The target is a cold shock domain-containing protein from Sphingomonas.

Target sequence: MLFGKIQKFDEVSGKGIIKPENGNAELHFEKSAVNWGDATTPKTDRRLSYEVGKNDAGADCAVKLQPA

Starting nanobody, numbered sequentially along the chain: QVQLVESGGGVVQPGRSLRLSCAASGSTDNIHIMGWYRQAPGKQRELVASIWKSSGGTNYADSVKGRFTISRDNSKNTMYLQMNSLKPEDTAVYYCYAEVIIELSENRILFVNYWGQGTQVTVSS

All structures and outcomes described here are a model's predictions and have not been verified by measurement.

The first round tested F111Y in the binder's CDR3, where Phe111 packed against the target's Lys15 and Ile17. The variant was predicted to bind less well than the starting design, which remained the incumbent. Tyr111 still lay against Lys15 and hydrogen-bonded to its backbone, and the binder's Ser54 gained a bond to target Glu26, but the Ile17 packing disappeared. That nonpolar contact was probably worth more than the new polar ones.

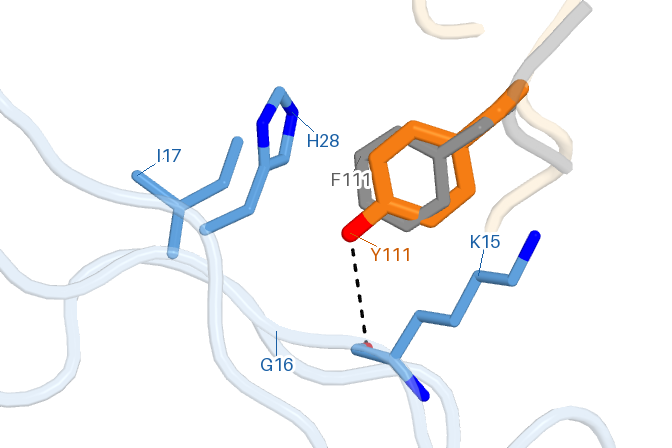
F111Y near target Lys15, Ile17 and His28, with the old side chain gray, the new one orange and the target's residues blue. Only one of the repeated predictions is pictured each time, with dashes for its possible hydrogen bonds; only those that persist from model to model count as bonds in the text.

Next came I33T/W52Y. Ile33 in CDR1 only grazed the target's His28, whereas Trp52 in CDR2 covered Ile17, Glu26, Leu27 and His28 and hydrogen-bonded to the Glu26 backbone. Predicted binding was judged far worse than the incumbent's. The model could not place the variant reliably. Losing the broad indole ring is a plausible cause, though the polar threonine may have contributed.

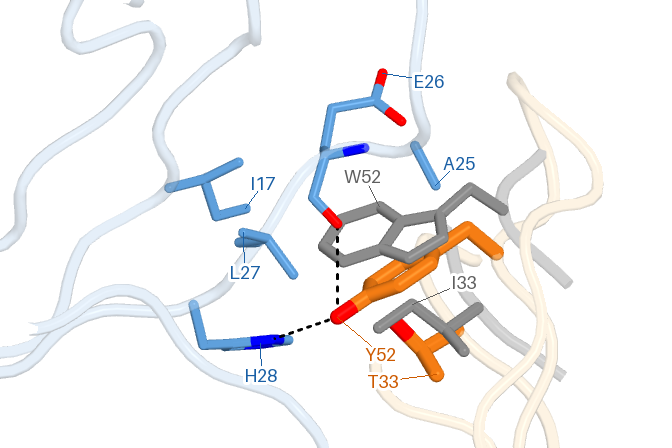
I33T/W52Y beside target Ile17, Glu26, Leu27 and His28.

In H32N/I109L, CDR1's His32 had lightly touched target Ile17 and His28, while CDR3's Ile109 had packed along Lys8, Phe9 and Asp10, with a backbone hydrogen bond to Asp10. The computed effect on binding was favorable, and the variant became the incumbent. Both new residues kept their predecessors' contacts. Elsewhere, the binder's Ser54 bonded to target Glu26, and its Asn107 formed a backbone-to-backbone hydrogen bond with Glu11. The loops may have settled more snugly, but neither substitution could be credited alone.

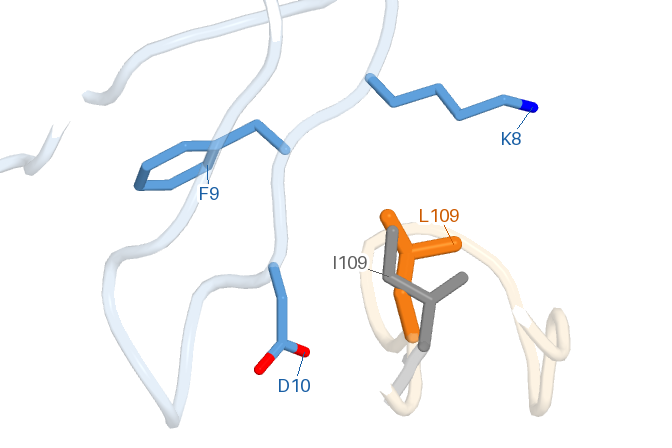
I109L beside target Lys8, Phe9 and Asp10.

R108Y replaced a CDR3 arginine that formed a salt bridge with the target's Asp10 and packed on Val12. Carrying it, the binder was expected to attach far less firmly, and it was set aside. No trustworthy arrangement of the complex emerged. Tyrosine can pack but has no positive charge, so the pairing with this acidic stretch was probably important.

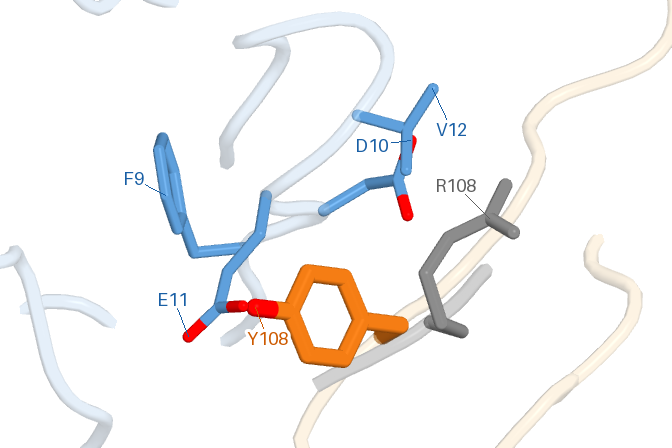
R108Y overlaid on the earlier design's pose, near target Asp10, Glu11 and Val12.

E99S/I101R altered two more CDR3 residues: Glu99, which hydrogen-bonded to and packed on target His28, and Ile101, which rested on Lys8. The modelled hold on the target was much looser, so the incumbent stayed. The variant's placement was uncertain. Serine may have been too short to reach His28, and arginine would have brought positive charge toward Lys8. Either could explain the loss.

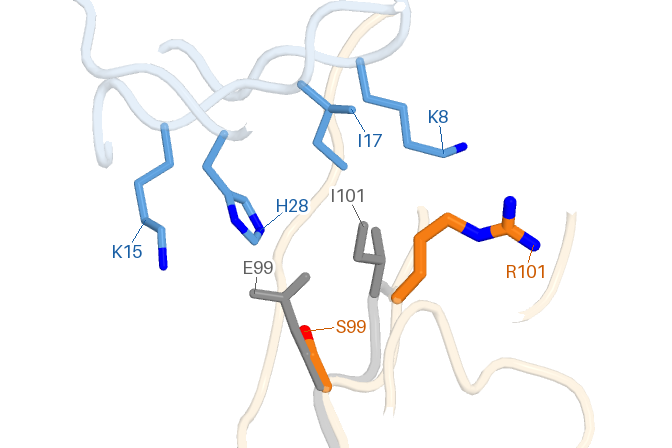
E99S/I101R overlaid on the earlier design's pose, near target Lys8, Lys15, Ile17 and His28.

S55T added a methyl group to a CDR2 serine that hydrogen-bonded to the target's Glu26. The variant was predicted to be less able to bind and was dropped. Thr55 kept the bond and even added packing on Glu26, so the contacts did not explain the decline. A branched side chain may have suited the loop less well.

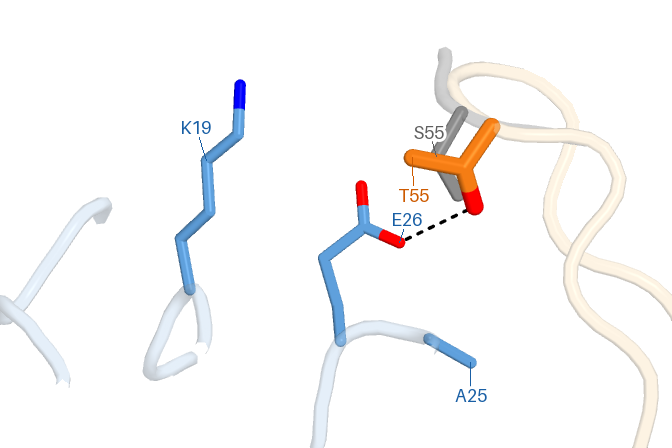
S55T beside target Lys19, Ala25 and Glu26.

The neighboring Ser54, also hydrogen-bonded to target Glu26, was changed in S54D. Computed binding was judged about equivalent, and the incumbent was retained. Asp54 lost the bond and only skimmed Glu26. The serine's bond therefore seemed dispensable, and the two acids perhaps stayed far enough apart to avoid much repulsion.

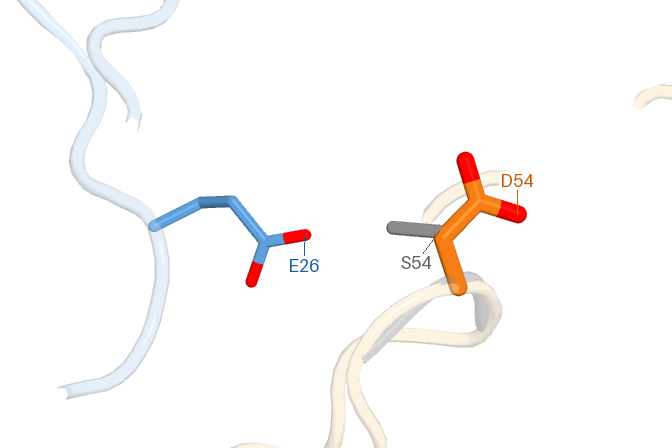
S54D beside target Glu26.

I33L returned to the CDR1 isoleucine that just reached the target's His28. The prediction for binding was favorable, and this variant took over as incumbent. Leu33 touched His28 just as lightly, and the binder's Ser54 lost its bond to Glu26, so the contacts offered no explanation. Leucine branches farther from the backbone than isoleucine, which may have improved the binder's own packing.

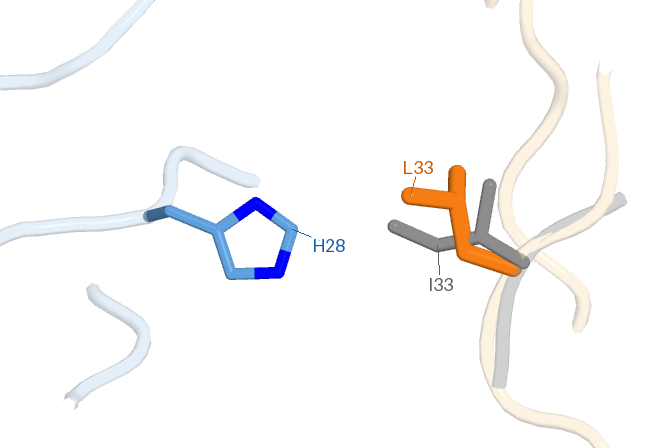
I33L beside target His28.

G57R/T58I enlarged two CDR2 residues, each in faint contact with target Ala25. With this pair, the binder was expected to attach less firmly, and it was not kept. Arg57 packed on the target's Gly23 and Ala25 and hydrogen-bonded to the Gly23 backbone, while Ile58 made no lasting contact. The added contacts may not have repaid the loss of glycine's flexibility or threonine's hydroxyl.

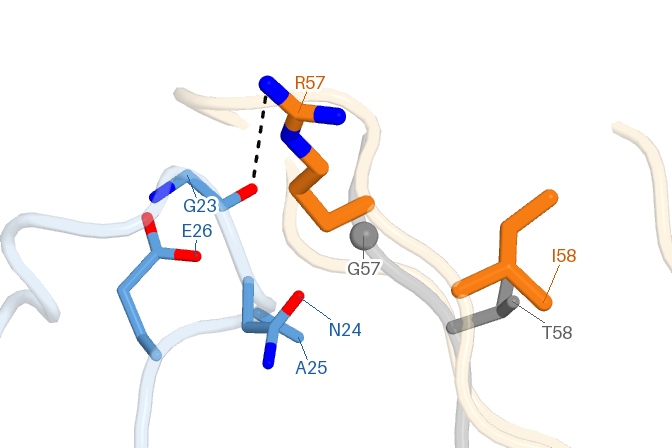
G57R/T58I near target Gly23, Asn24, Ala25 and Glu26.

V100T/N113D changed two CDR3 residues with no consistent contact with the target. The modelled hold was neither tighter nor looser, leaving the incumbent in place. Thr100 and Asp113 likewise stayed clear of the target, which probably explained why the extra polarity and charge mattered little.

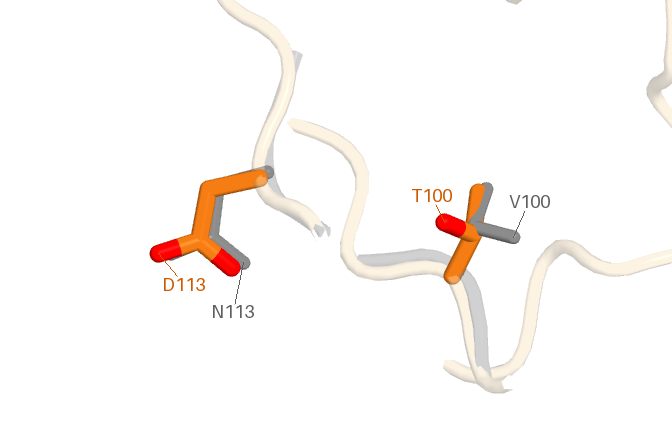
V100T/N113D, with no target residue close enough to be drawn.

In L33R/T58S, the outgoing Leu33 had brushed target His28 and Thr58 had brushed Ala25. The variant was predicted to be far less able to bind and was discarded. Ser58 touched Ala25 as faintly as before, and the binder's Ser55 gained a backbone hydrogen bond with Glu26. Arg33 now packed on His28, while the binder's Glu99 no longer did. The long, charged arginine may have disturbed that pairing, although its effect was not isolated.

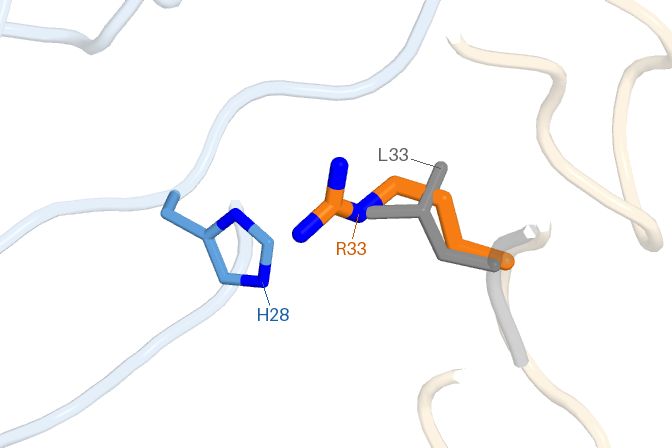
L33R beside target His28.

L33V shortened the same leucine at the fringe of target His28. Its predicted binding was judged worse, so Leu33 stayed. Valine made the same marginal contact. Like isoleucine, it branches next to the backbone, and both trailed leucine, suggesting that shape mattered here more than direct contact.

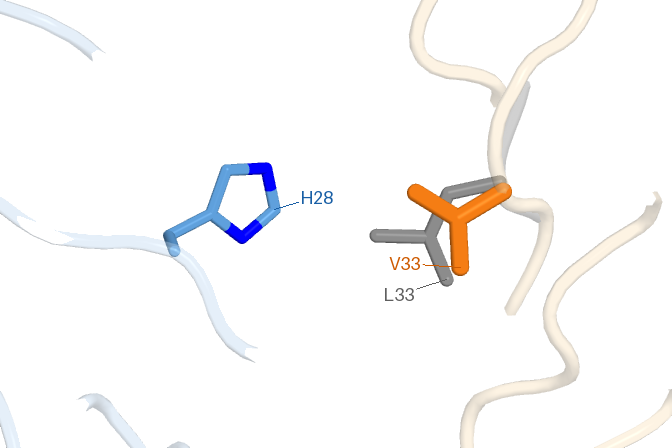
L33V beside target His28.

I101L exchanged the CDR3 isoleucine lying against target Lys8 for its isomer. The computed effect on binding was neutral, and the incumbent stood. Leu101 still packed on Lys8, though the binder's Leu109 ceased to. Either aliphatic shape seemed able to cover the lysine's hydrocarbon stem.

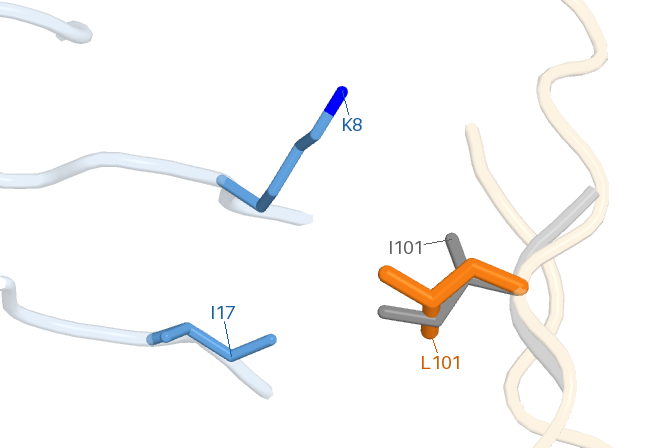
I101L beside target Lys8 and Ile17.

N59E/N107D introduced two acids. CDR2's Asn59 had grazed target Ala25, Glu26 and Asp60, while CDR3's Asn107 had packed on Glu11 and hydrogen-bonded to it, including backbone to backbone. Carrying both, the binder was expected to attach much less firmly, and the pair was rejected. Glu59 packed on target Ala59 and Asp60 and bonded to the Asp60 backbone, but sat close to that residue's negative charge. Asp107 lost Glu11 and scarcely reached Asp10, and the binder's Trp52 lost its bond to the Glu26 backbone. Repulsion at either acidic patch was a likely cause.

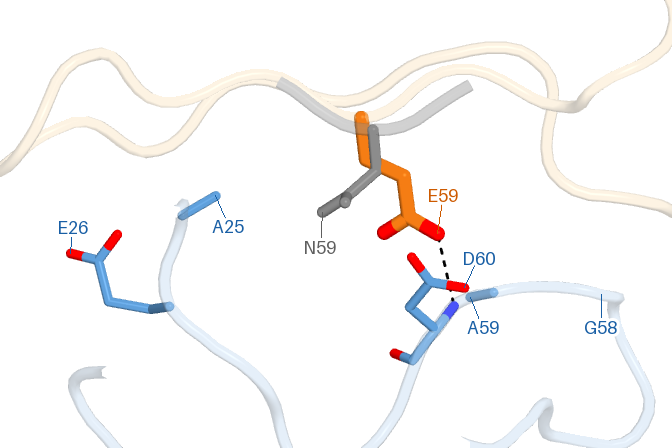
N59E near target Ala25, Glu26, Ala59 and Asp60.

W52D/F111R put charges in place of two aromatics. Trp52 had packed on target Ile17, Glu26 and His28, with a bond to the Glu26 backbone, and Phe111 on Lys15 and Ile17. The predicted hold was far looser, and the incumbent remained. The model found no convincing way to seat this variant. The pair removed both rings from Ile17 and would have set like charges near Glu26 and Lys15, any of which could have hurt.

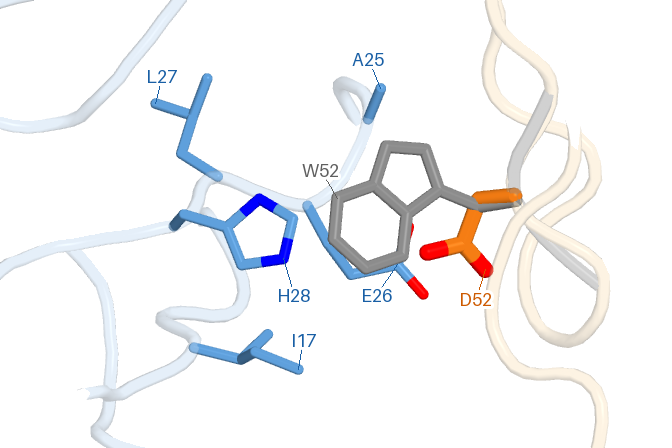
W52D overlaid on the earlier design's pose, near target Ile17, Glu26, Leu27 and His28.

I101W/L109N replaced Ile101, which rested on target Lys8, and Leu109, which lined Lys8, Phe9 and Asp10 and made a backbone hydrogen bond with Asp10. The variant was predicted to bind less well and was not adopted. Trp101 spread over target residues 8 to 10 and 15 to 17, and the binder's Phe111 gained packing and a backbone bond with Asp10, but Asn109 made only glancing contact. The binder's Glu103 and Arg108 lost their salt bridges to Lys8 and Asp10, and Asn107 stopped packing on Glu11. CDR3 had apparently rearranged, trading paired charges for less useful bulk.

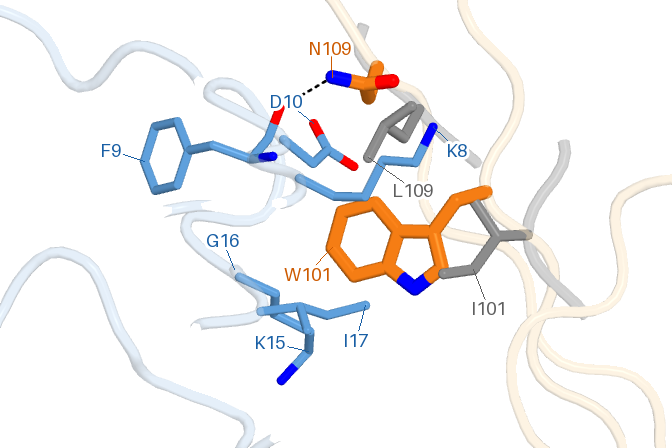
I101W/L109N beside target Lys8, Phe9, Asp10, Lys15, Gly16 and Ile17.

The best design overall carried H32N/I33L/I109L. It was predicted to bind far better than the starting nanobody, with moderate confidence in the modelled interface.

Final sequence: QVQLVESGGGVVQPGRSLRLSCAASGSTDNINLMGWYRQAPGKQRELVASIWKSSGGTNYADSVKGRFTISRDNSKNTMYLQMNSLKPEDTAVYYCYAEVIIELSENRLLFVNYWGQGTQVTVSS

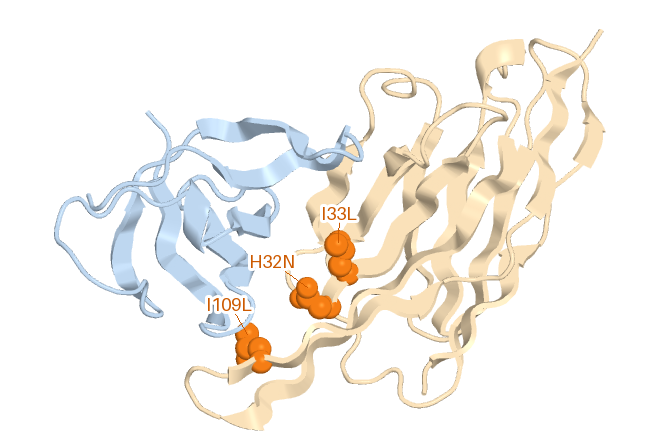
The final complex, with the target pale blue, the binder pale orange and the side chains that differ from the start as orange spheres.

Against this target, the predictions favored a binder with Trp52 and Phe111 covering the surface around target Ile17, and aliphatic residues at binder positions 101 and 109 along target Lys8 to Asp10. Around these, they favored complementary partners: the binder's Arg108 for Asp10, Glu103 for Lys8, Glu99 for His28, a neutral Asn107 for Glu11 and a small Ser55 for Glu26. Framework Leu47 also met target Ala57 and Ala59, but was never varied. Leucine was the preferred residue at binder position 33 despite its slight contact, while positions 54, 100 and 113 tolerated the changes tried. The predictions disfavored replacing the two aromatics, giving up salt bridges, and placing acids against target Glu11 or Asp60, though much of that evidence came from paired substitutions. Extra contacts alone were no guide to better predicted binding.